Designing an antibody Fv against a DUF1161 domain-containing protein

The target is a small DUF1161 domain-containing protein from Pseudomonadota.

Target sequence: MRKLLLVLIPCGAAFAGSLDMSTLACKNLKINSATTLSDIQNNCVIKKQETAKGLYEVEFVNDATKKEVTCSFPSNDPKALLNSCK

Starting Fv: VH: QVQLVQSGAEVKKPGASVKVSCKASGYTFTDYLINWVRQAPGQGLEWMGWINPEFGNTNYAQKVQGRVTMTADTSTSTAYMDLRSLRSDDTAVYYCARLPMISGGGSSPGIDVWGQGTTVTVSS VL: DIVMTQTPLSLSVTPGQPASISCKSSQSLLNYDGKNKLYWYLQKPGQPPQLLIYEASNRFSGVPDRFSGSGSGTDFTLKISRVEAEDVGIYYCMQDKDFPATFGQGTKVEIK

In silico complex, binder last:
């Protein structure tokens, strides 16, 4: 069984590949399927947040790679769980 | 038992560099950030930066940005702090200290275990 | 940077008496999850700092229950219900809500 890299591949989107969640971190936060919206808001450098097509999207800097990543959540509830990242 | 053991005292001249080591034992090295904190004689504590040993990424305090390099060797569970272009006001005790990585919703004790400190004296 | 201000800077205490140390931050340390990113450390003479209280009010493992932390937002307090000889040293508050992490200037506690 592979490492539990539950890559929440965006539905209906044609991707060249899945984002490797194992390198996704902000400060001492490891970002995974248990990550909440508030975890991202508390620990990451946020570039942009907005509702898009029924999802709440957050763009932030991945400290591990210094590159920007966008993750979606089902709502703007602080306890909303991570849906997917691109 | 959890330990961070640092290299010994250093005496340096202005303009030189110093590299302090911090050997971790008793825990999974890649589960923690390593912070570096210094304390000038008779002064308080000053955070210098952290390194994530798993990925090698760092965050440096602005005051030392450009003069410091923090590295980690996961095969030896050892973190390093290299401070260049030393000045007399870099005279301090330098500490490494660990900060647990957390997963979503987790509580964090913050910086919980400190090395014994390394005295660096910069004098002409 | 978040400035941390401790009062008093020095405290002389009769053994067995209580002590109280204030820490004020220039910005709220309260995170979105309701946790305050405020920590208390004791640095005994000749030793590295050791963690006493995390997230404002939680005692770290092995810390005696005579130590307690309270407060939220910008105002925090460390209390020692009965000061003992081994409690001598310099107490620091620290925040890691925003990096750079910052420390108060320290409160020296000594026995008179």
């Amino acid at each position: 069984m592979r490492k539990l890299l539950l890559v929440l591949i965006p539905c209906g989107a044609a991707f060249a590949g899945s984002l490797d969640m194992s390198t996704l971190a902000c400060k001492n936060l490891k970002i995974n399927s248990a990550t909440t919206l508030s975890d991202i808001q508390n620990n990451c450098v946020i570039k942009k947040q907005e509702t898009a097509k029924g999802l709440y999207e957050v763009e932030f800097v991945n400290d591990a790679t210094k590159k920007e990543v966008t993750c979606s959540f089902p709502s703007n509830d602080p306890k909303a769980l991570l849906n997917s990242c691109k | 038992q959890v330990q961070l053991v640092q290299s010994g005292a250093e005496v340096k001249k202005p303009g030189a560099s110093v590299k302090v080591s911090c050997k971790a034992s008793g825990y999974t090295f890649t589960d923690y950030l390593i912070n570096w904190v210094r304390q000038a004689p008779g002064q308080g504590l000053e955070w210098m930066g952290w390194i994530n040993p798993e990925f090698g990424n760092t965050n440096y305090a602005q005051k030392v940005q450009g003069r410091v390099t923090m590295t980690a060797d996961t095969s030896t569970s050892t973190a390093y702090m290299d401070l260049r272009s030393l000045r007399s006001d870099d005279t301090a005790v330098y500490y490494c200290a660990r900060l647990p990585m957390i997963s979503g919703g987790g509580s964090s004790p913050g910086i919980d275990v400190w090395g014994q400190g390394t005295t660096v004296t910069v004098s002409s | 940077d978040i400035v941390m201000t401790q009062t008093p800077l020095s405290l002389s205490v009769t053994p067995g008496q209580p002590a109280s140390i204030s820490c004020k931050s220039s910005q709220s340390l309260l995170n979105y999850d309701g946790k305050n990113k405020l920590y208390w450390y004791l640095q005994k003479p000749g030793q590295p700092p050791q963690l006493l209280i995390y997230e404002a009010s939680n005692r770290f493992s092995g810390v005696p229950d005579r130590f307690s932390g309270s407060g939220s937002g910008t105002d925090f307090t460390l209390k020692i219900s009965r000061v003992e000889a081994e409690d001598v040293g310099i107490y620091y508050c620290m925040q890691d809500k925003d990096f750079p992490a910052t420390f108060g200037q320290g409160t020296k506690v000594e026995i008179k």

The site centres on a target loop carrying Lys27, Asn28 and Lys30, flanked by helical Ser22, Thr23, Ser38, Asp39 and Asn42 and a second loop with Asp63 and Ala64. Binder residues are labelled heavy or light and numbered sequentially along each chain; all other residues belong to the target. Every structure and outcome here is computed, and none is confirmed by experiment.

Round 1. Heavy E54L, I102E and G105R together are predicted to be severely damaging relative to the starting design. The model cannot place this variant reliably. Originally, heavy Glu54 grazes Lys30, heavy Ile102 pairs its backbone with Asn28 and Lys30, and the heavy Gly105 backbone hydrogen-bonds to Asp39. Two new charges in this close-fitting CDR-H3 may be hard to accommodate.

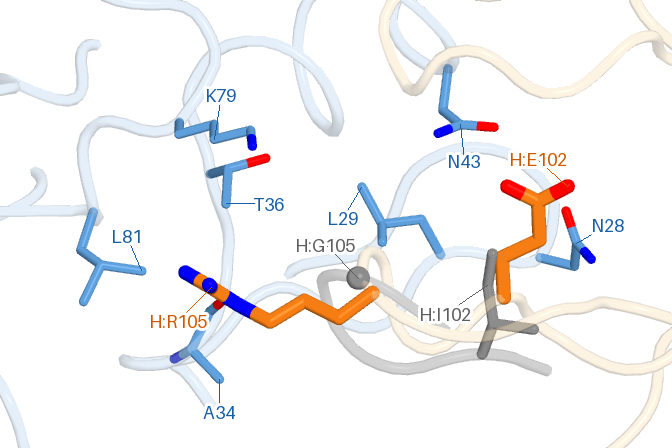
Heavy I102E and G105R laid onto the earlier pose near Asn28, Leu29 and Thr36, with old side chains gray, new ones orange and target residues blue. The close-ups each come from a single predicted structure, whose polar contacts are dashed; the text goes by what most predictions agree on, which may be fewer bonds.

Round 2. With heavy T58I and light N31S and D33F, predicted binding is greatly reduced, and no dependable pose emerges. Beforehand, light Asn31 rests against Asn42, light Asp33 skims Ser38 and Asn42, and heavy Thr58 skims Lys66. Phenylalanine may suit this polar helix poorly, though the three effects cannot be separated.

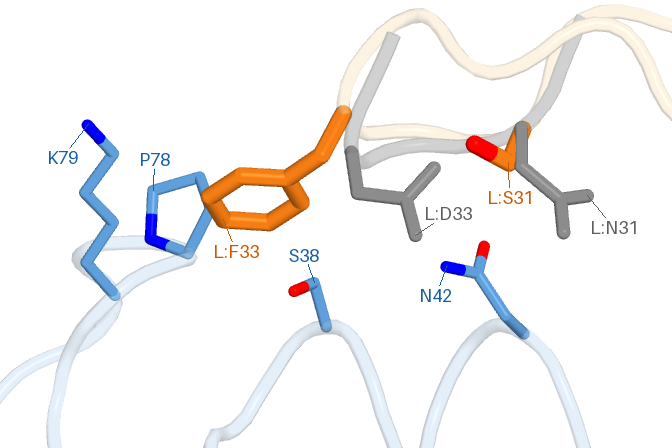
Light D33F and N31S laid onto the earlier pose beside Ser38 and Asn42.

Round 3. Pairing heavy L33Y with F55L is predicted to be strongly damaging. In the starting design, heavy Leu33 lies against Lys27 and Asn28, while heavy Phe55 covers Ser22, Thr23 and Ala64. The variant's placement is too uncertain for contacts to explain the loss.

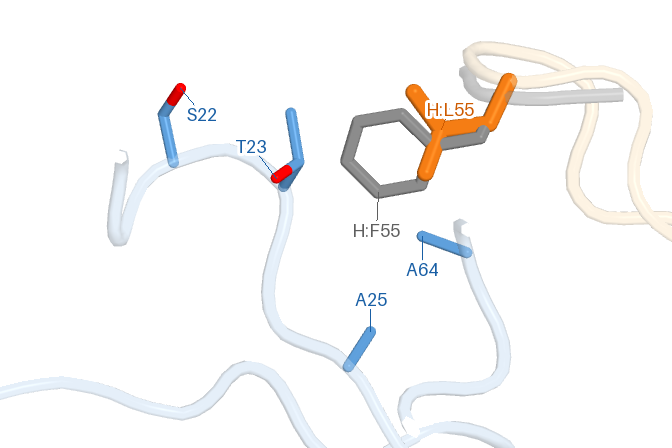
Heavy F55L laid onto the earlier pose near Ser22, Thr23, Ala25 and Ala64.

Round 4. Heavy F55L with light D33N and F99L improves predicted binding and becomes the running best. Light Asn33 hydrogen-bonds to Ser38 and Asn42, plausibly because an amide can donate bonds that aspartate cannot. Heavy Leu55 only brushes its patch, and light Leu99 gives up the phenylalanine's contact with Lys27. The backbone bond to Lys27 shifts from light Lys97 to light Asp96, and bonds to Asp63 and Asn32 disappear. No single substitution can be credited.

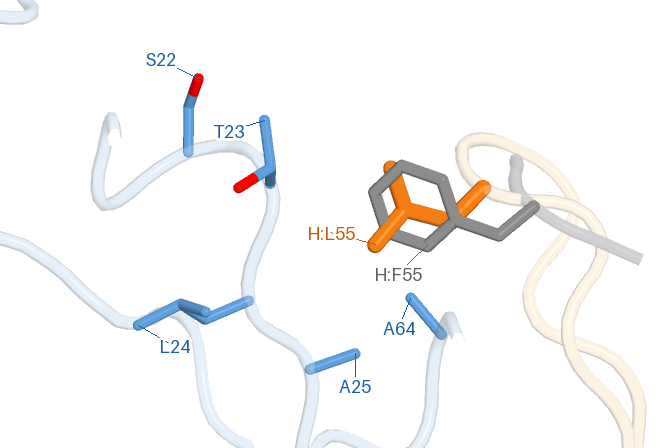
Heavy F55L beside Ser22, Thr23, Leu24, Ala25 and Ala64.

Round 5. Predicted binding is sharply reduced by heavy D31P and L99V. Proline removes the salt bridge between heavy Asp31 and Lys30 and may also distort CDR-H1. Heavy Val99 still meets Asn28, as leucine does, so the proline is the more visible suspect.

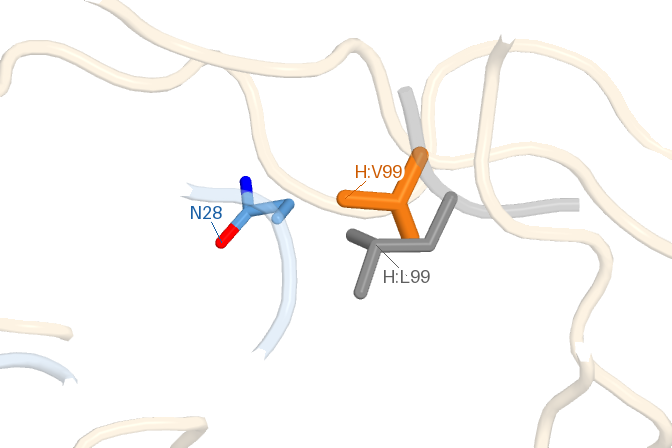
Heavy L99V next to Asn28.

Round 6. Heavy D31K with light Y32N and D96Y is predicted to be damaging. Light Asn32 adds hydrogen bonds to Gln41 and Asn42, and light Tyr96 keeps the backbone bond to Lys27. However, light Asn33 loses its bond to Asn42, and heavy Lys31 replaces the salt-bridge partner of Lys30 with a like charge. These losses may outweigh the gains.

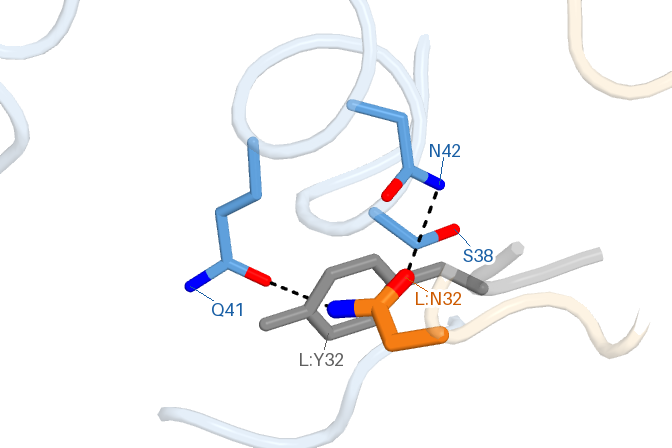
Light Y32N with Ser38, Gln41 and Asn42.

Round 7. Heavy L55I and L99V reduce predicted binding. Heavy Ile55 retains faint contact with Ala25 and Ala64 but no longer reaches Ser22 or Leu24, while heavy Val99 stays against Asn28. Both new side chains branch close to the backbone and may fit less well than leucine.

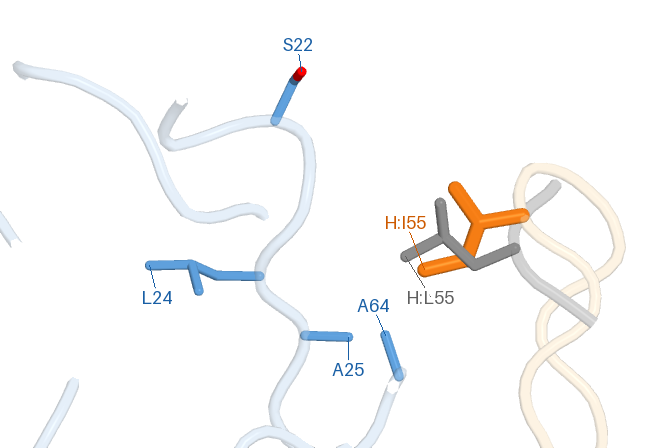
Heavy L55I near Ser22, Leu24, Ala25 and Ala64.

Round 8. Combining heavy L55G and T58P is predicted to be damaging. Glycine leaves no side chain to touch the Ala64 patch, and proline loses the backbone hydrogen bond that heavy Thr58 makes to Lys66 in the running best. New bonds from heavy Ser108 to Asn28 and light Lys97 to Lys27 apparently do not compensate.

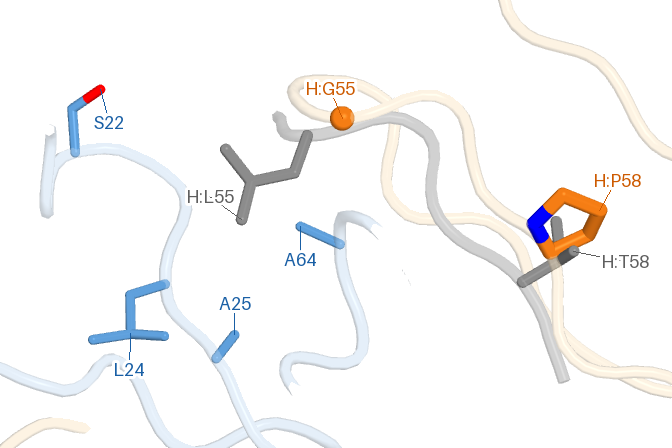
Heavy L55G and T58P, shown with Ser22, Leu24, Ala25 and Ala64.

Round 9. Under heavy G104H and light N31H, predicted binding is greatly reduced. Heavy His104 grazes Ala34 and Asp39 as glycine does, plus Thr36, and light His31 remains against Asn42. Light Asp96 gains a salt bridge to Lys27, but light Tyr32 loses its backbone bond to Asn42. The rings may crowd their loops, though these modest shifts hardly explain so large a drop.

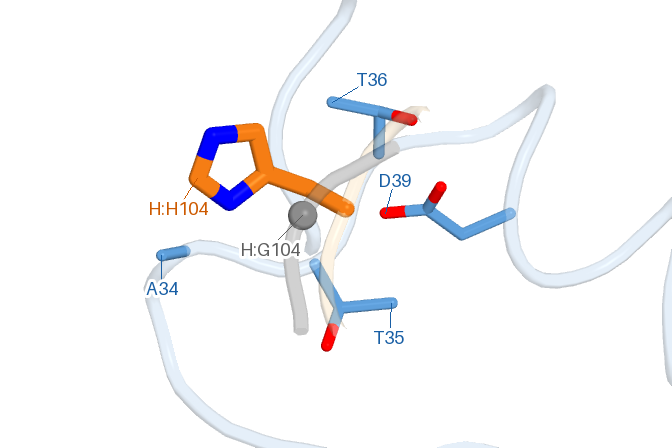
Heavy G104H beside Ala34, Thr35, Thr36 and Asp39.

Round 10. Heavy L33Y with light Y32T is predicted to be advantageous, and both join the running best. Heavy Tyr33 keeps leucine's contact with Asn28, adds contact with Lys27 and hydrogen-bonds to that lysine's backbone. Light Thr32 trades aromatic packing against Gln41 and Asn42 for an extra hydrogen bond to Asn42, although light Asn33 loses its own. Both hydroxyls seem suited to this polar surface. Heavy Tyr33 and Leu55, the pair from round 3, now coexist, so their effect appears to depend on the light-chain background.

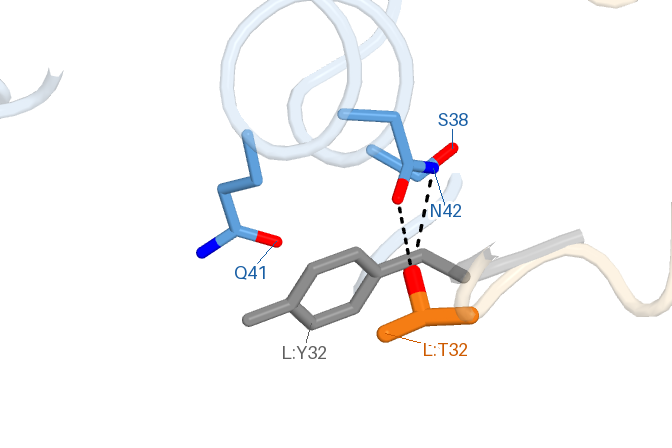
Light Y32T with Ser38, Gln41 and Asn42.

Round 11. Light D96R alone is predicted to be severely damaging. Light Asp96 makes a backbone hydrogen bond to Lys27, whereas the arginine variant has no trustworthy pose. Since tyrosine preserves that bond in round 6, positive charge near Lys27 is a likelier problem than bulk alone.

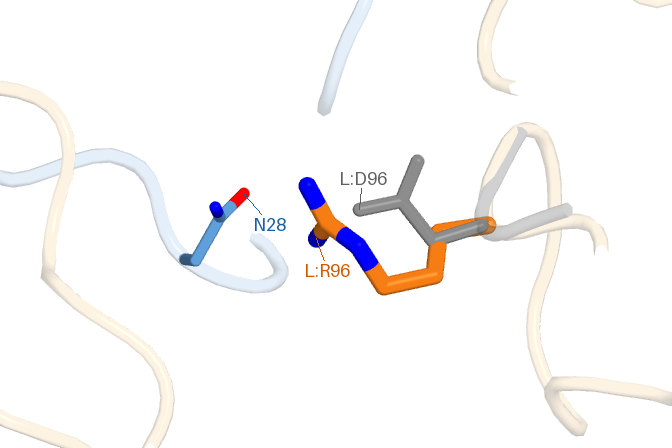
Light D96R near Asn28.

Round 12. Predicted binding is improved by heavy E54A, which is carried forward. Heavy Glu54 by now forms a salt bridge with Lys30; alanine makes no lasting contact, but neighbouring heavy Leu55 settles against Ala64. An exposed salt bridge can be worth little once water is displaced, and removing this one may let CDR-H2 sit better.

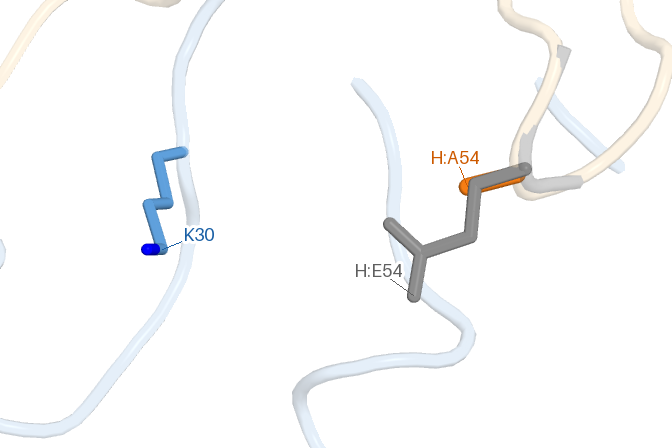
Heavy E54A near Lys30.

Round 13. Heavy G105D reduces predicted binding. The backbone hydrogen bonds from heavy Gly105 and Gly106 to Asp39 both vanish. The new carboxylate probably repels Asp39, and any side chain here may hinder the close approach that glycine allows.

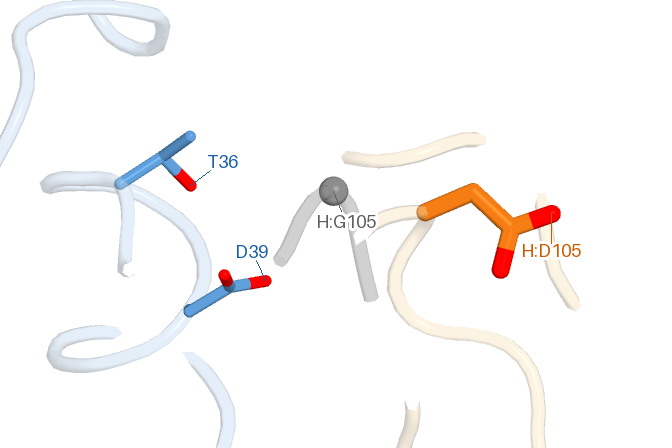
Heavy G105D beside Thr36 and Asp39.

Round 14. Heavy L55A, L99M and S108K are predicted to be highly damaging, leaving the pose unresolved. In the running best, heavy Leu55 sits against Thr23 and Ala64, heavy Leu99 lies against Asn28, and heavy Ser108 just reaches Asn28. Lost packing or another positive charge near the lysine-bearing loop could be responsible.

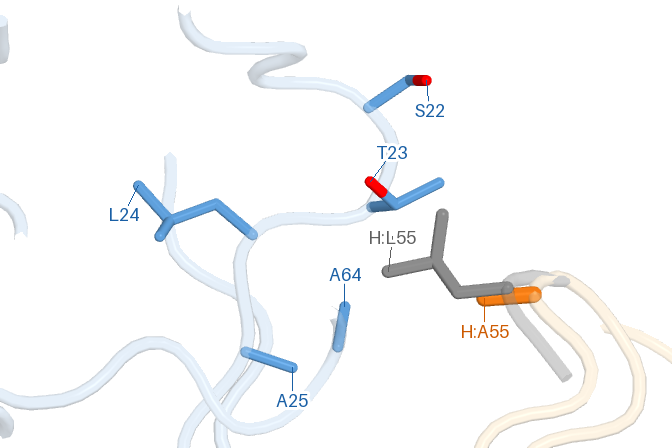
Heavy L55A near Ser22, Thr23, Leu24, Ala25 and Ala64.

Round 15. With light N31A, predicted binding is reduced. Asparagine fits against Asn42, while the shorter alanine scarcely reaches it. This lone substitution suggests that the amide's size and shape matter, consistent with the combinations containing serine or histidine here.

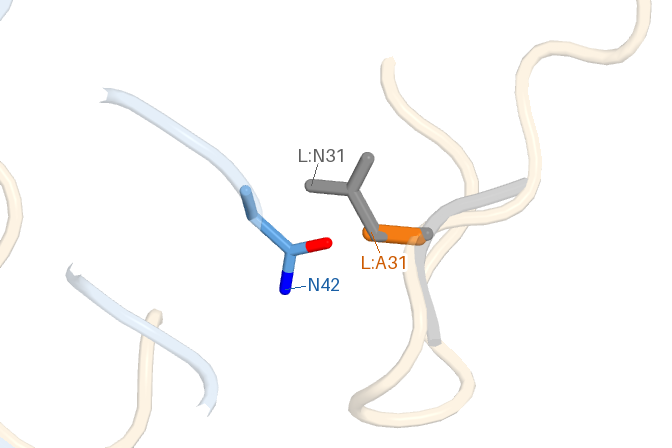
Light N31A next to Asn42.

Round 16. Heavy L55P and N57D with light K97A greatly reduce predicted binding. Heavy Asp57 keeps the contact with Ala64, and light Ala97 keeps the backbone bond to Lys27. Heavy Pro55, however, loses touch with Thr23 and Ala64. That loss, perhaps with a new negative charge near Asp63, may explain the decline.

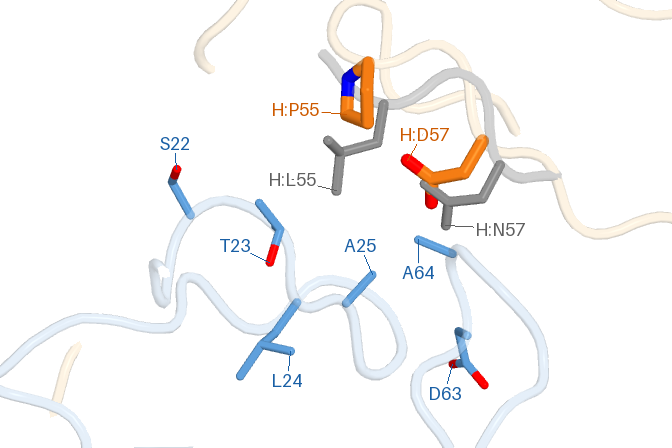
Heavy L55P and N57D near Ser22, Thr23, Asp63 and Ala64.

The best design overall comes from round 12 and carries heavy L33Y, E54A and F55L with light Y32T, D33N and F99L. Its predicted binding is greatly improved over the start, and its modelled interface is confident.

Final Fv: VH: QVQLVQSGAEVKKPGASVKVSCKASGYTFTDYYINWVRQAPGQGLEWMGWINPALGNTNYAQKVQGRVTMTADTSTSTAYMDLRSLRSDDTAVYYCARLPMISGGGSSPGIDVWGQGTTVTVSS VL: DIVMTQTPLSLSVTPGQPASISCKSSQSLLNTNGKNKLYWYLQKPGQPPQLLIYEASNRFSGVPDRFSGSGSGTDFTLKISRVEAEDVGIYYCMQDKDLPATFGQGTKVEIK

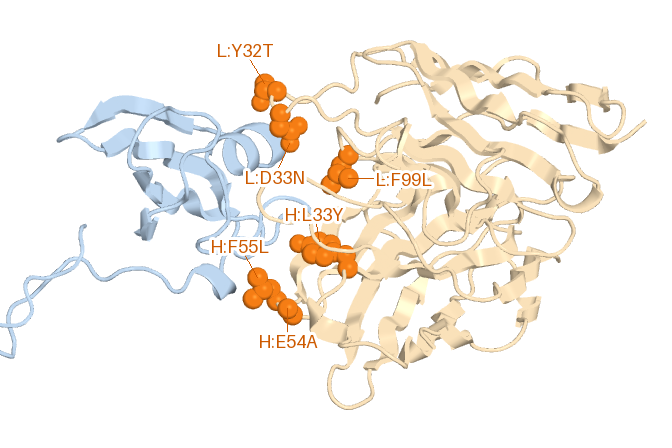
The final complex, with the target pale blue, the binder pale orange and side chains that differ from the start as orange spheres.

The predictions favor a binder that grips the target's Lys27–Lys30 loop through backbone hydrogen bonds and close packing. Heavy Tyr33 supplies both a ring and a hydrogen bond, heavy Pro100 and Ile102 and light Asp96 and Lys97 contribute backbone bonds, and heavy Trp50, Leu99 and Met101 and light Leu99 provide hydrophobic surface.

On the flanks, they favor glycines at heavy 105 and 106 for Asp39, and compact polar residues, light Asn31 and Thr32, for Asn42. Heavy Leu55 suits Thr23 and Ala64, with a small alanine beside it at heavy 54.

The clearest things to avoid are arginine at light 96, aspartate at heavy 105 and trimming light 31 to alanine. Evidence from combined substitutions also argues, less firmly, against replacing heavy Asp31, Leu55 or Leu99 and against prolines in CDR-H2.